# Fitting a helical minibinder to a bacterial peroxiredoxin

Burying a nonpolar side chain is usually favorable, while stripping water from a charged or polar one carries a cost. This site on a bacterial thioredoxin-dependent peroxiredoxin presents both kinds together, with methionine, phenylalanine and proline lying among lysine, arginine, serine and threonine, largely in loops. An 86-residue, three-helix minibinder has to accommodate this patchwork.

All structures and outcomes described here are computed, and none is measured in an experiment.

Target sequence: MNLRPVLALAAFLTMSLFSSAEPLAVGATAPALSAVTETGATLALADVYAKQPFTLVYFYPKADTPGCTAQGCSLRDSFEDLSAKGVAVIGVSTDKPAAQKAFKEKYNLPFTLIADHDKKVVEAFGVPTTMGFAKRQAFLIKGGKIVWADYSASTREQAADVLKVIAAQ

Starting binder sequence: SFEELKKEMKELQEELEAFYEQILKVLPPEEDPDVHELEQVNFELQDLAVRRWENPRKIFERLRKKAEELAEKIEKKMEKKLKEMQ

Backbone model:
């Protein structure tokens, strides 16, 4: 006996929680806040933007899950090429530092992971969340401005997508 | 049609989010494997819209069925936990 379909309820439209931020558009100023890294250290994002011609800031729901691992490994496997083209990489999720550090070490990710448990970076970029997890999105930054954004970013194809964008710059 | 499917996917995601918020009031999610599987269903739903899939309707129906099975298991755990708290 199915007492009631928990998942069939659609009667109540609530405006609750959709302060879902609007993701930053191409041309917007890249957020310059400070963030906590996988080691627990503080990183000023503006310092990262200043060190390389491009910065990829990519968002994923949760460390050490299949889609997030595929995305991170895609970028890792092309990291030498990305670096040669002047692209810094920062990964962001709402995980705590310990989970981000374990994820980075397990898969040998050569770039910084932001532990955005307080959602400050997520909110600054306007990345939507579901169940407290960031939607998979990616932003390419040049000269302190967003020059490319993908609001439904790839997993295995992430590095190929970014390299294609860089080639068109 | 795929637009109809996208609407159904969005509706399911909204239901999962509302249910997950109720879960957080009762269960510690970091220790429950069924709650972790529910999280994975939501992640798979989000990724389903990004990549061109051979049969996205079939994948969606599998995810919906899994979510319903998990919801039933989790609701039983919540009911038991709430009785223990009284």

Each variant is made from, and compared with, the best design so far, called the template. Mutations always refer to the binder.

## N42M and V50T

In binder helix 2, N42 hydrogen-bonds to target T130 and rests against M131, while V50 contacts target S152. What happens when they become methionine and threonine?

Prediction: The result is a large predicted loss, and the starting design remains the template. The variant cannot be placed reliably on the target, so its contacts are unknown. Losing the asparagine's hydrogen bond or making position 50 more polar could each contribute.

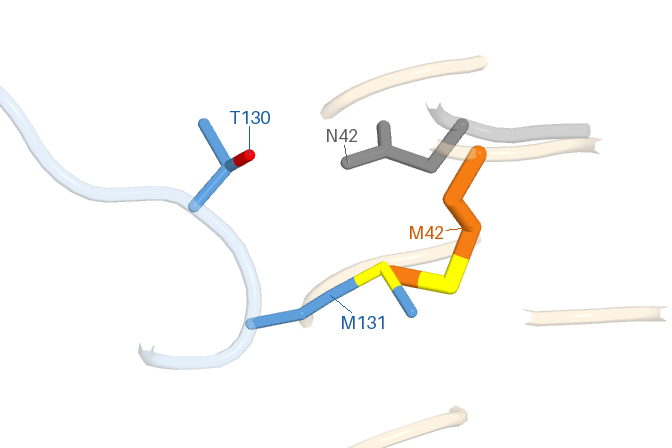
N42M near target T130 and M131, with the variant laid onto the template's pose; in close-ups, the old side chain is gray, the new one orange and target residues blue. The close-ups each come from a single predicted structure, whose polar contacts are dashed; some don't hold up in repeat predictions, and the text doesn't count them.

## R51D and W53V

Binder R51 and W53 lie in the loop after helix 2, and neither keeps a steady contact with the target. How do aspartate and valine fare there?

Prediction: They bring a large predicted gain, and this variant becomes the template. D51 nestles against target T155, hydrogen-bonds to its backbone and side chain, and forms a salt bridge with target R156. V53 stays unengaged. Elsewhere, binder E39 gains contact with target M131, while binder Y20 loses target F133. Replacing a positive charge with a negative one beside R156 is the likeliest explanation, although W53V may also contribute.

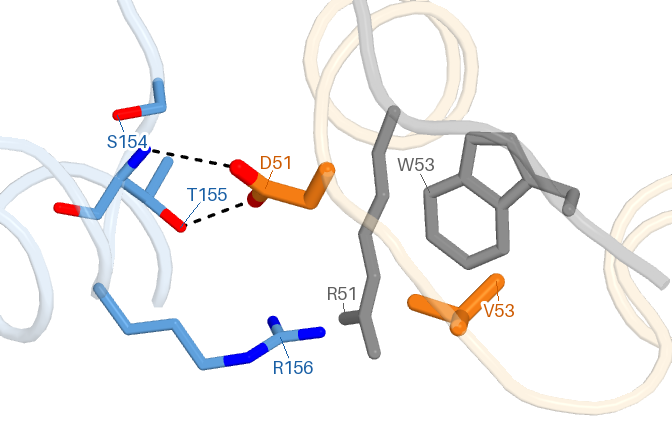
R51D and W53V, with target S154, T155 and R156.

## F2Y and D51K

Binder F2, in helix 1, has no regular target partner, whereas D51 bonds with target T155 and R156. What follows from tyrosine at position 2 and lysine at 51?

Prediction: The pair is predicted to be strongly deleterious and is not kept. The binder shifts, K51 only grazes target T155, and Y2 finds no partner. Lysine cannot accept hydrogen bonds as aspartate does and would repel R156, which makes it the more plausible cause.

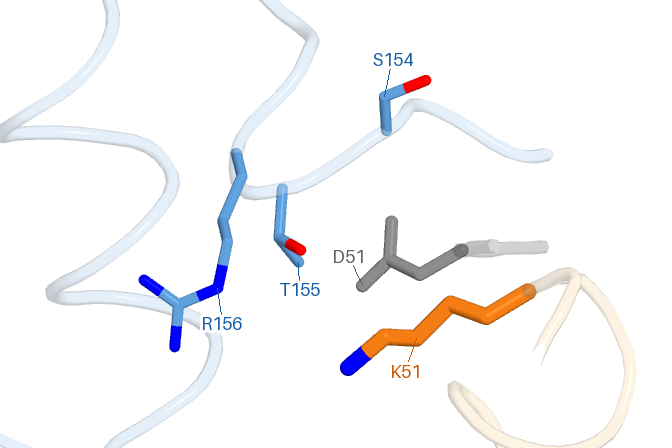
D51K beside target S154, T155 and R156.

## V50R and D51T

In the template, binder V50 sits against target S152 and S154, next to the bonds from D51 to target T155 and R156. What if these neighbors become arginine and threonine?

Prediction: A large predicted loss leaves the template unchanged. No dependable bound arrangement emerges. Threonine lacks the charge for a salt bridge, and arginine adds bulk and positive charge near the target's own arginines, so either could be responsible.

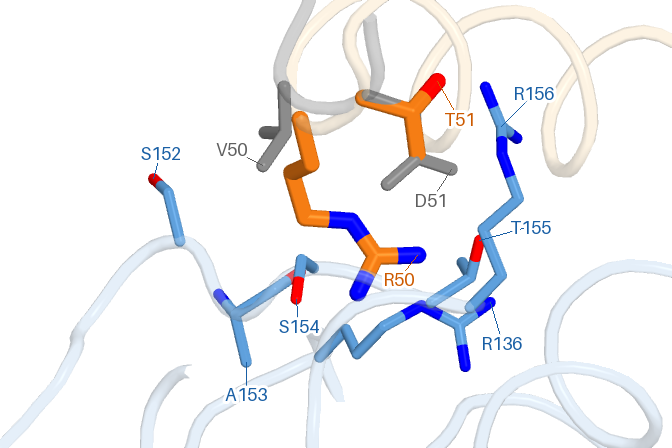
V50R and D51T laid onto the template's pose, with target R136 and S152 through R156.

## E15H and E75D

Binder E15, in helix 1, brushes target A11, and E75, in helix 3, lightly touches target R4. How does the design respond to histidine and aspartate, respectively?

Prediction: The mutations are predicted to be neutral, and the template stays. Neither new side chain holds a target contact. The original contacts are probably too marginal for their removal to matter.

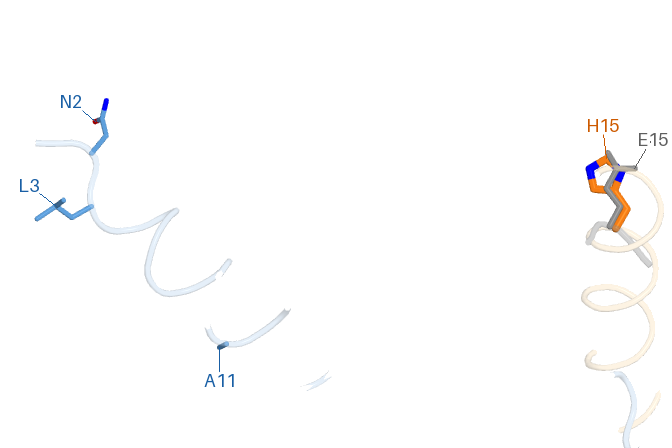
E15H, with target N2, L3 and A11.

## A18K and D47K

Binder A18, in helix 1, skims target A10, A11 and T14. Binder D47, in helix 2, forms a salt bridge with target R136 and lies against T155. What does lysine at both positions do?

Prediction: This variant shows a large predicted loss and is set aside. The binder adopts a different pose, in which neither lysine engages the target steadily. Charge reversal opposite R136 is a likely cause, though a long side chain may also fit poorly in the alanine's place.

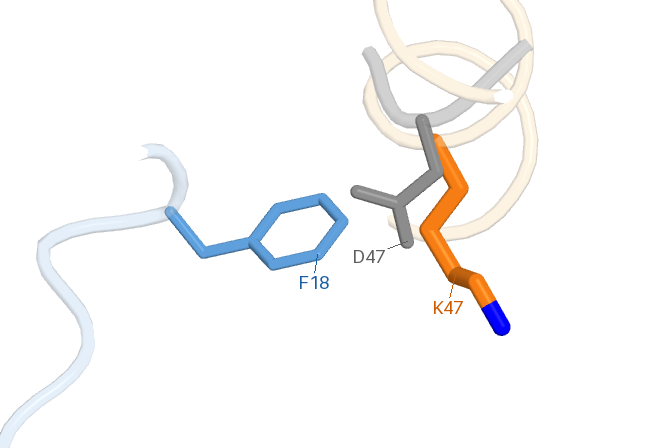
D47K and target F18, with the old binder laid onto the new pose.

## F43L

Binder F43, in helix 2, rests its ring among target P61, K62, T65 and F133. How does leucine compare?

Prediction: Leucine is predicted to be deleterious, so the template keeps F43. L43 still reaches target P61 and F133 but loses K62 and T65. Nonpolar character alone seems insufficient here, since the broad ring spans a surface that the smaller, branched side chain only partly covers.

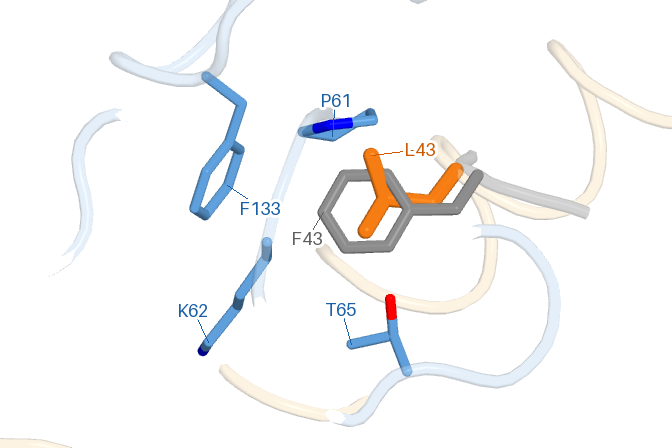
F43L among target P61, K62, T65 and F133.

## L38K and D47E

In helix 2, binder L38 makes glancing contact with target M131, and D47 pairs with target R136 while touching T155. What comes of lysine at 38 and glutamate at 47?

Prediction: The outcome is a large predicted loss, and neither mutation is kept. The binder's placement is too uncertain to assign contacts. Glutamate preserves the charge, but its extra length may spoil the salt bridge geometry. Alternatively, lysine in place of a nonpolar leucine may disturb the binder's own packing.

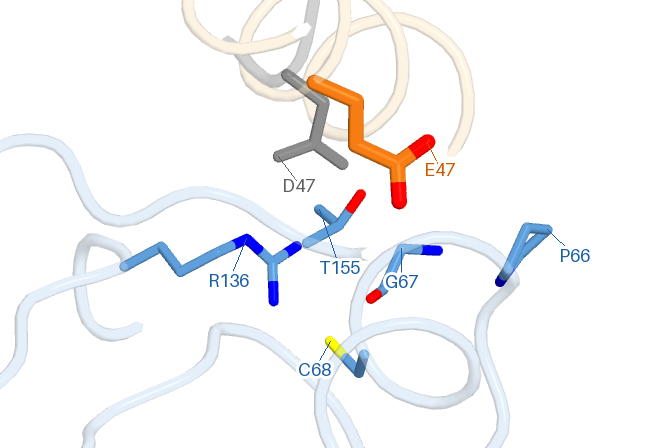
D47E laid onto the template's pose, with target P66, G67, C68, R136 and T155.

## L16I and R52K

Binder L16, in helix 1, has no lasting target contact, and loop residue R52 hydrogen-bonds through its backbone to target R156. What is the effect of isoleucine and lysine?

Prediction: Together they are predicted to be beneficial, and both enter the template. I16 just reaches target M131, and K52 retains the backbone bond, which needs no particular side chain. These small differences do not clearly explain the gain or show which mutation supplies it.

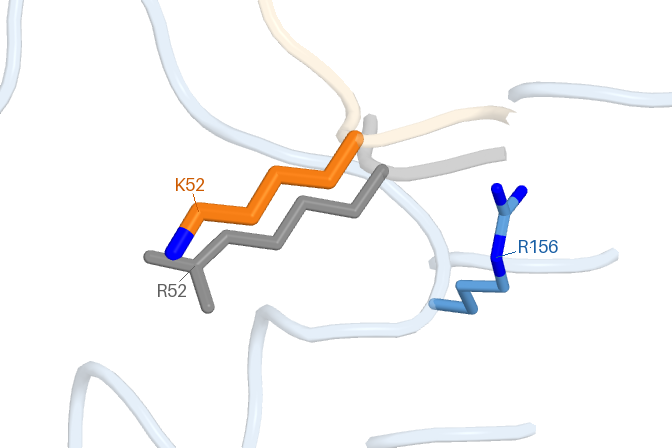
R52K beside target R156.

## L12I and Y20F

In helix 1, binder L12 has no consistent target partner, while Y20 leans on target M131. What happens with isoleucine at 12 and phenylalanine at 20?

Prediction: A large predicted loss follows, and the template stands. I12 remains unengaged and F20 still meets target M131. Binder L24 gains contact with that methionine, but binder E17, E39 and N42 all lose it. Removing the tyrosine hydroxyl or altering the branching at position 12 may rearrange the packing around M131.

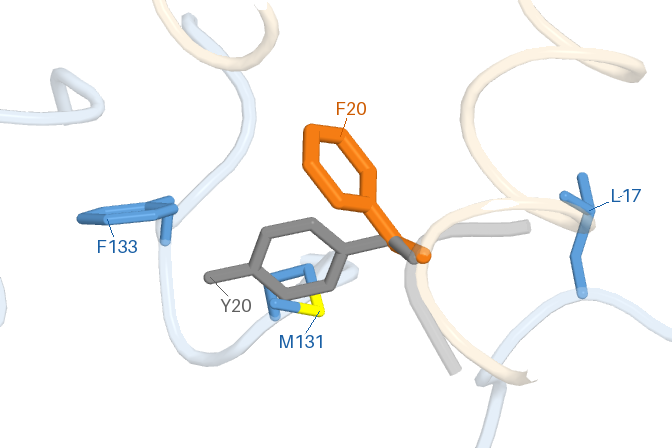
Y20F, with target L17, M131 and F133.

## E21L and F43L

Binder E21, in helix 1, contacts target S16 and L17 and hydrogen-bonds to the latter's backbone. Binder F43 covers target P61, K62, T65 and F133. What if both become leucine?

Prediction: The combination is predicted to be strongly deleterious and is dropped. It yields no trustworthy pose. F43L already gives a predicted loss on an earlier template, and removing the hydrogen bond from E21 may add to it.

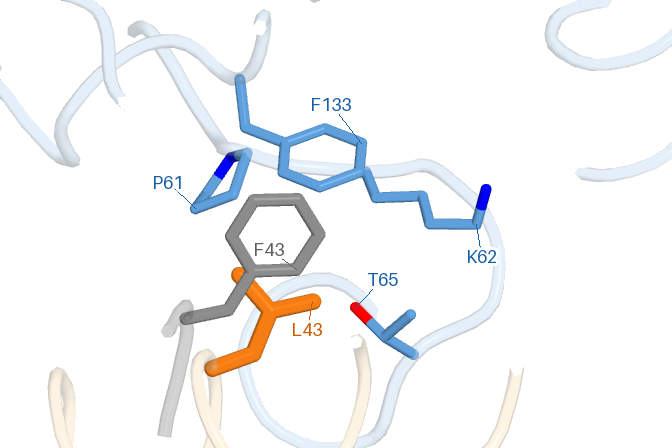
The F43L mutation of this pair, with target P61, K62, T65 and F133.

## Q40V

Binder Q40, in helix 2, lies against target T65. How does the shorter, nonpolar valine fare?

Prediction: Valine gives a predicted gain and joins the template. V40 keeps target T65 and adds P66, while binder H36 now settles against target K62. A compact hydrocarbon side chain probably suits the threonine methyl group and proline ring better than a flexible amide does.

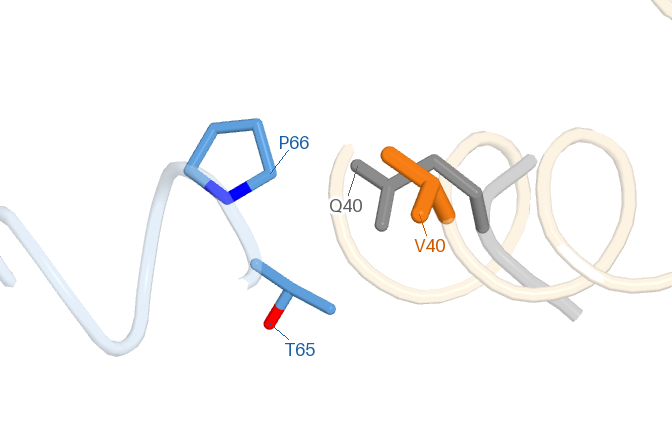
Q40V beside target T65 and P66.

## V50L

Binder V50, at the end of helix 2, contacts target S152 and S154. What does leucine, larger by one carbon, do here?

Prediction: The mutation is predicted to be deleterious, and V50 stays. L50 holds no steady target contact. Neighboring binder D51 also loses its salt bridge to target R156, along with its packing against T155 and its bond to that residue's backbone. Valine's shape may help seat the adjoining loop against the target.

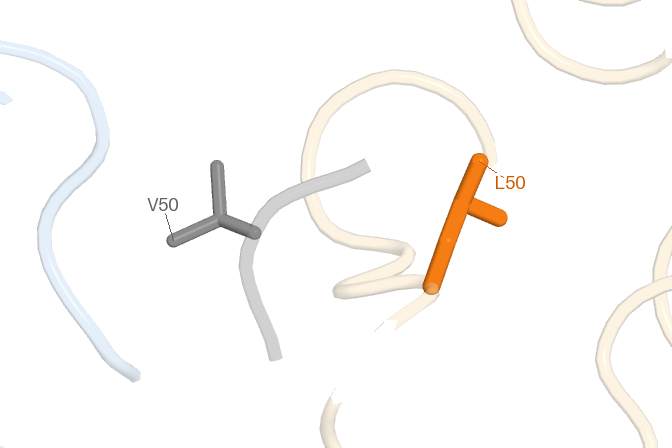
V50L, with the old binder laid onto the new pose and no target residue near enough to draw.

## F19Q

Binder F19, in helix 1, rests on target L7. What results from exchanging its ring for a polar glutamine?

Prediction: The exchange is predicted to be neutral, and the template is retained. Q19 has no stable target partner, and the pose shifts. This nonpolar contact appears dispensable, or else the shift compensates for it.

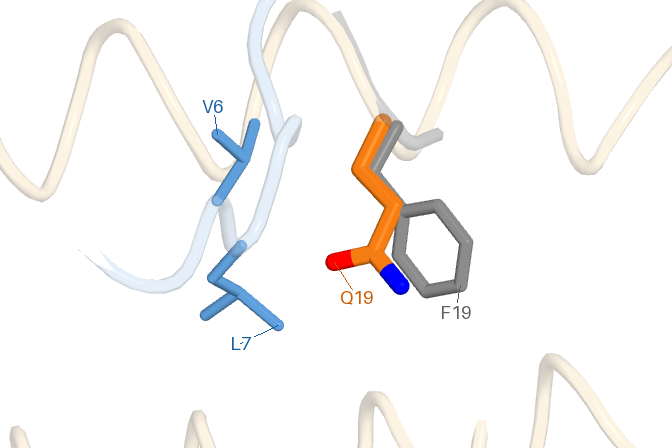
F19Q, with target V6 and L7.

## R64L

Binder R64, in helix 3, makes no persistent contact with the target. How does the design respond to leucine?

Prediction: There is essentially no predicted change, so the template keeps R64. L64 is likewise unengaged, which probably explains why removing the charge matters little.

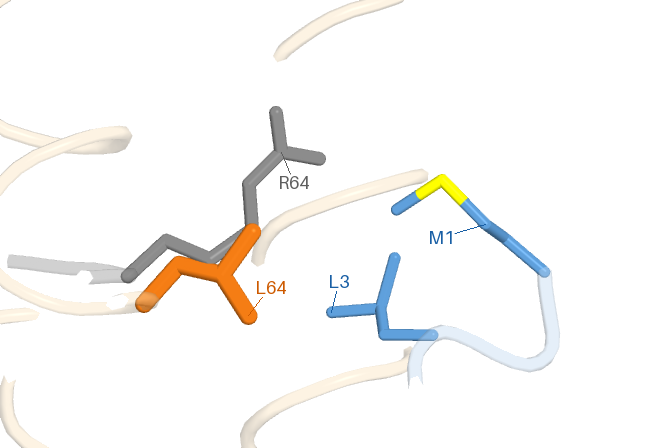
R64L, with target M1 and L3.

## E31Q and E72L

Binder loop residue E31 forms a salt bridge with target K62, while E72, in helix 3, has no regular target partner. What happens when glutamine and leucine replace these acids?

Prediction: The pair is predicted to be neutral and is not carried forward. Q31 loses the salt bridge, and L72 only brushes target R4. The bridge may add little because binder E39 also pairs with K62.

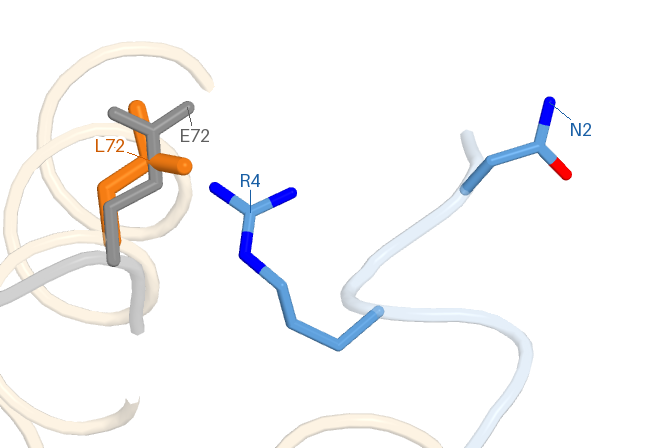
E72L, with target N2 and R4.

## A18K and D51K

Binder A18 now fits against target A10 and A11, and D51 bonds with target T155 and R156. How does the variant with lysine at both positions compare?

Prediction: It shows a large predicted loss, leaving the template as it is. The binder shifts, with K18 grazing target L13 and K51 lying against target P66. Binder V40, D47 and V50 lose contact with target T65, T155 and S154, respectively. Repulsion from R156 plausibly displaces the loop, though crowding at position 18 may contribute.

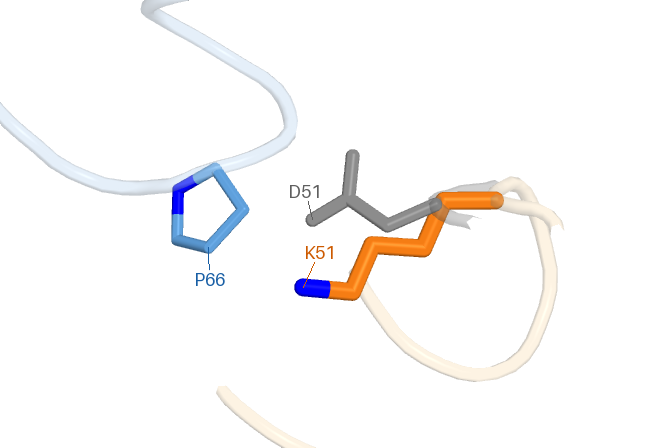
D51K and target P66, with the old binder laid onto the new pose.

## The design with L16I, Q40V, R51D, R52K and W53V

The best design overall carries these five mutations. It shows a large predicted gain over the start, and its interface is modelled with confidence.

Final binder sequence: SFEELKKEMKELQEEIEAFYEQILKVLPPEEDPDVHELEVVNFELQDLAVDKVENPRKIFERLRKKAEELAEKIEKKMEKKLKEMQ

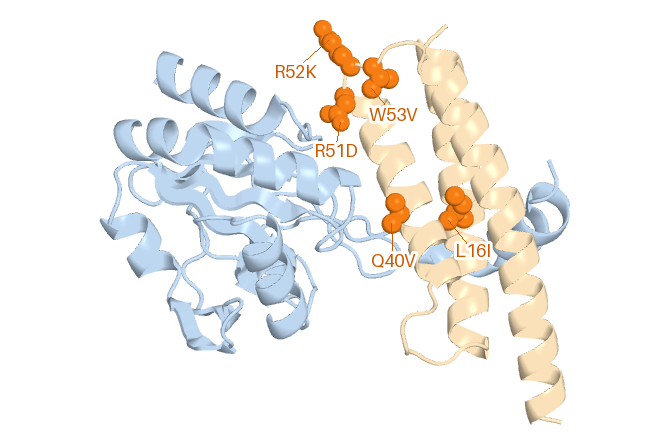
The whole final complex, with the target pale blue, the binder pale orange and side chains that differ from the start as orange spheres.

## What does this target want from a binder?

The predictions favor an interface carried by helix 2 and the following loop, with acids facing the target's arginines. Binder D47 pairs with target R136, and binder D51 engages target T155 and R156. Nonpolar positions call for particular shapes: an aromatic ring at 43 across target P61, K62, T65 and F133, a compact valine at 40 against target T65 and P66, and valine at 50 beside target S152 and S154.

With less certainty, because they change only in paired mutations, the predictions favor keeping binder Y20 and N42 near target M131, a small alanine at 18 and glutamate at 21. Binder positions 15, 19, 31, 64, 72 and 75 appear tolerant of the substitutions tried.

The changes to avoid are positive charge at 47 or 51 and leucine at 43 or 50. Even conservative exchanges such as D47E and Y20F deserve caution, since each belongs to a variant with a large predicted loss.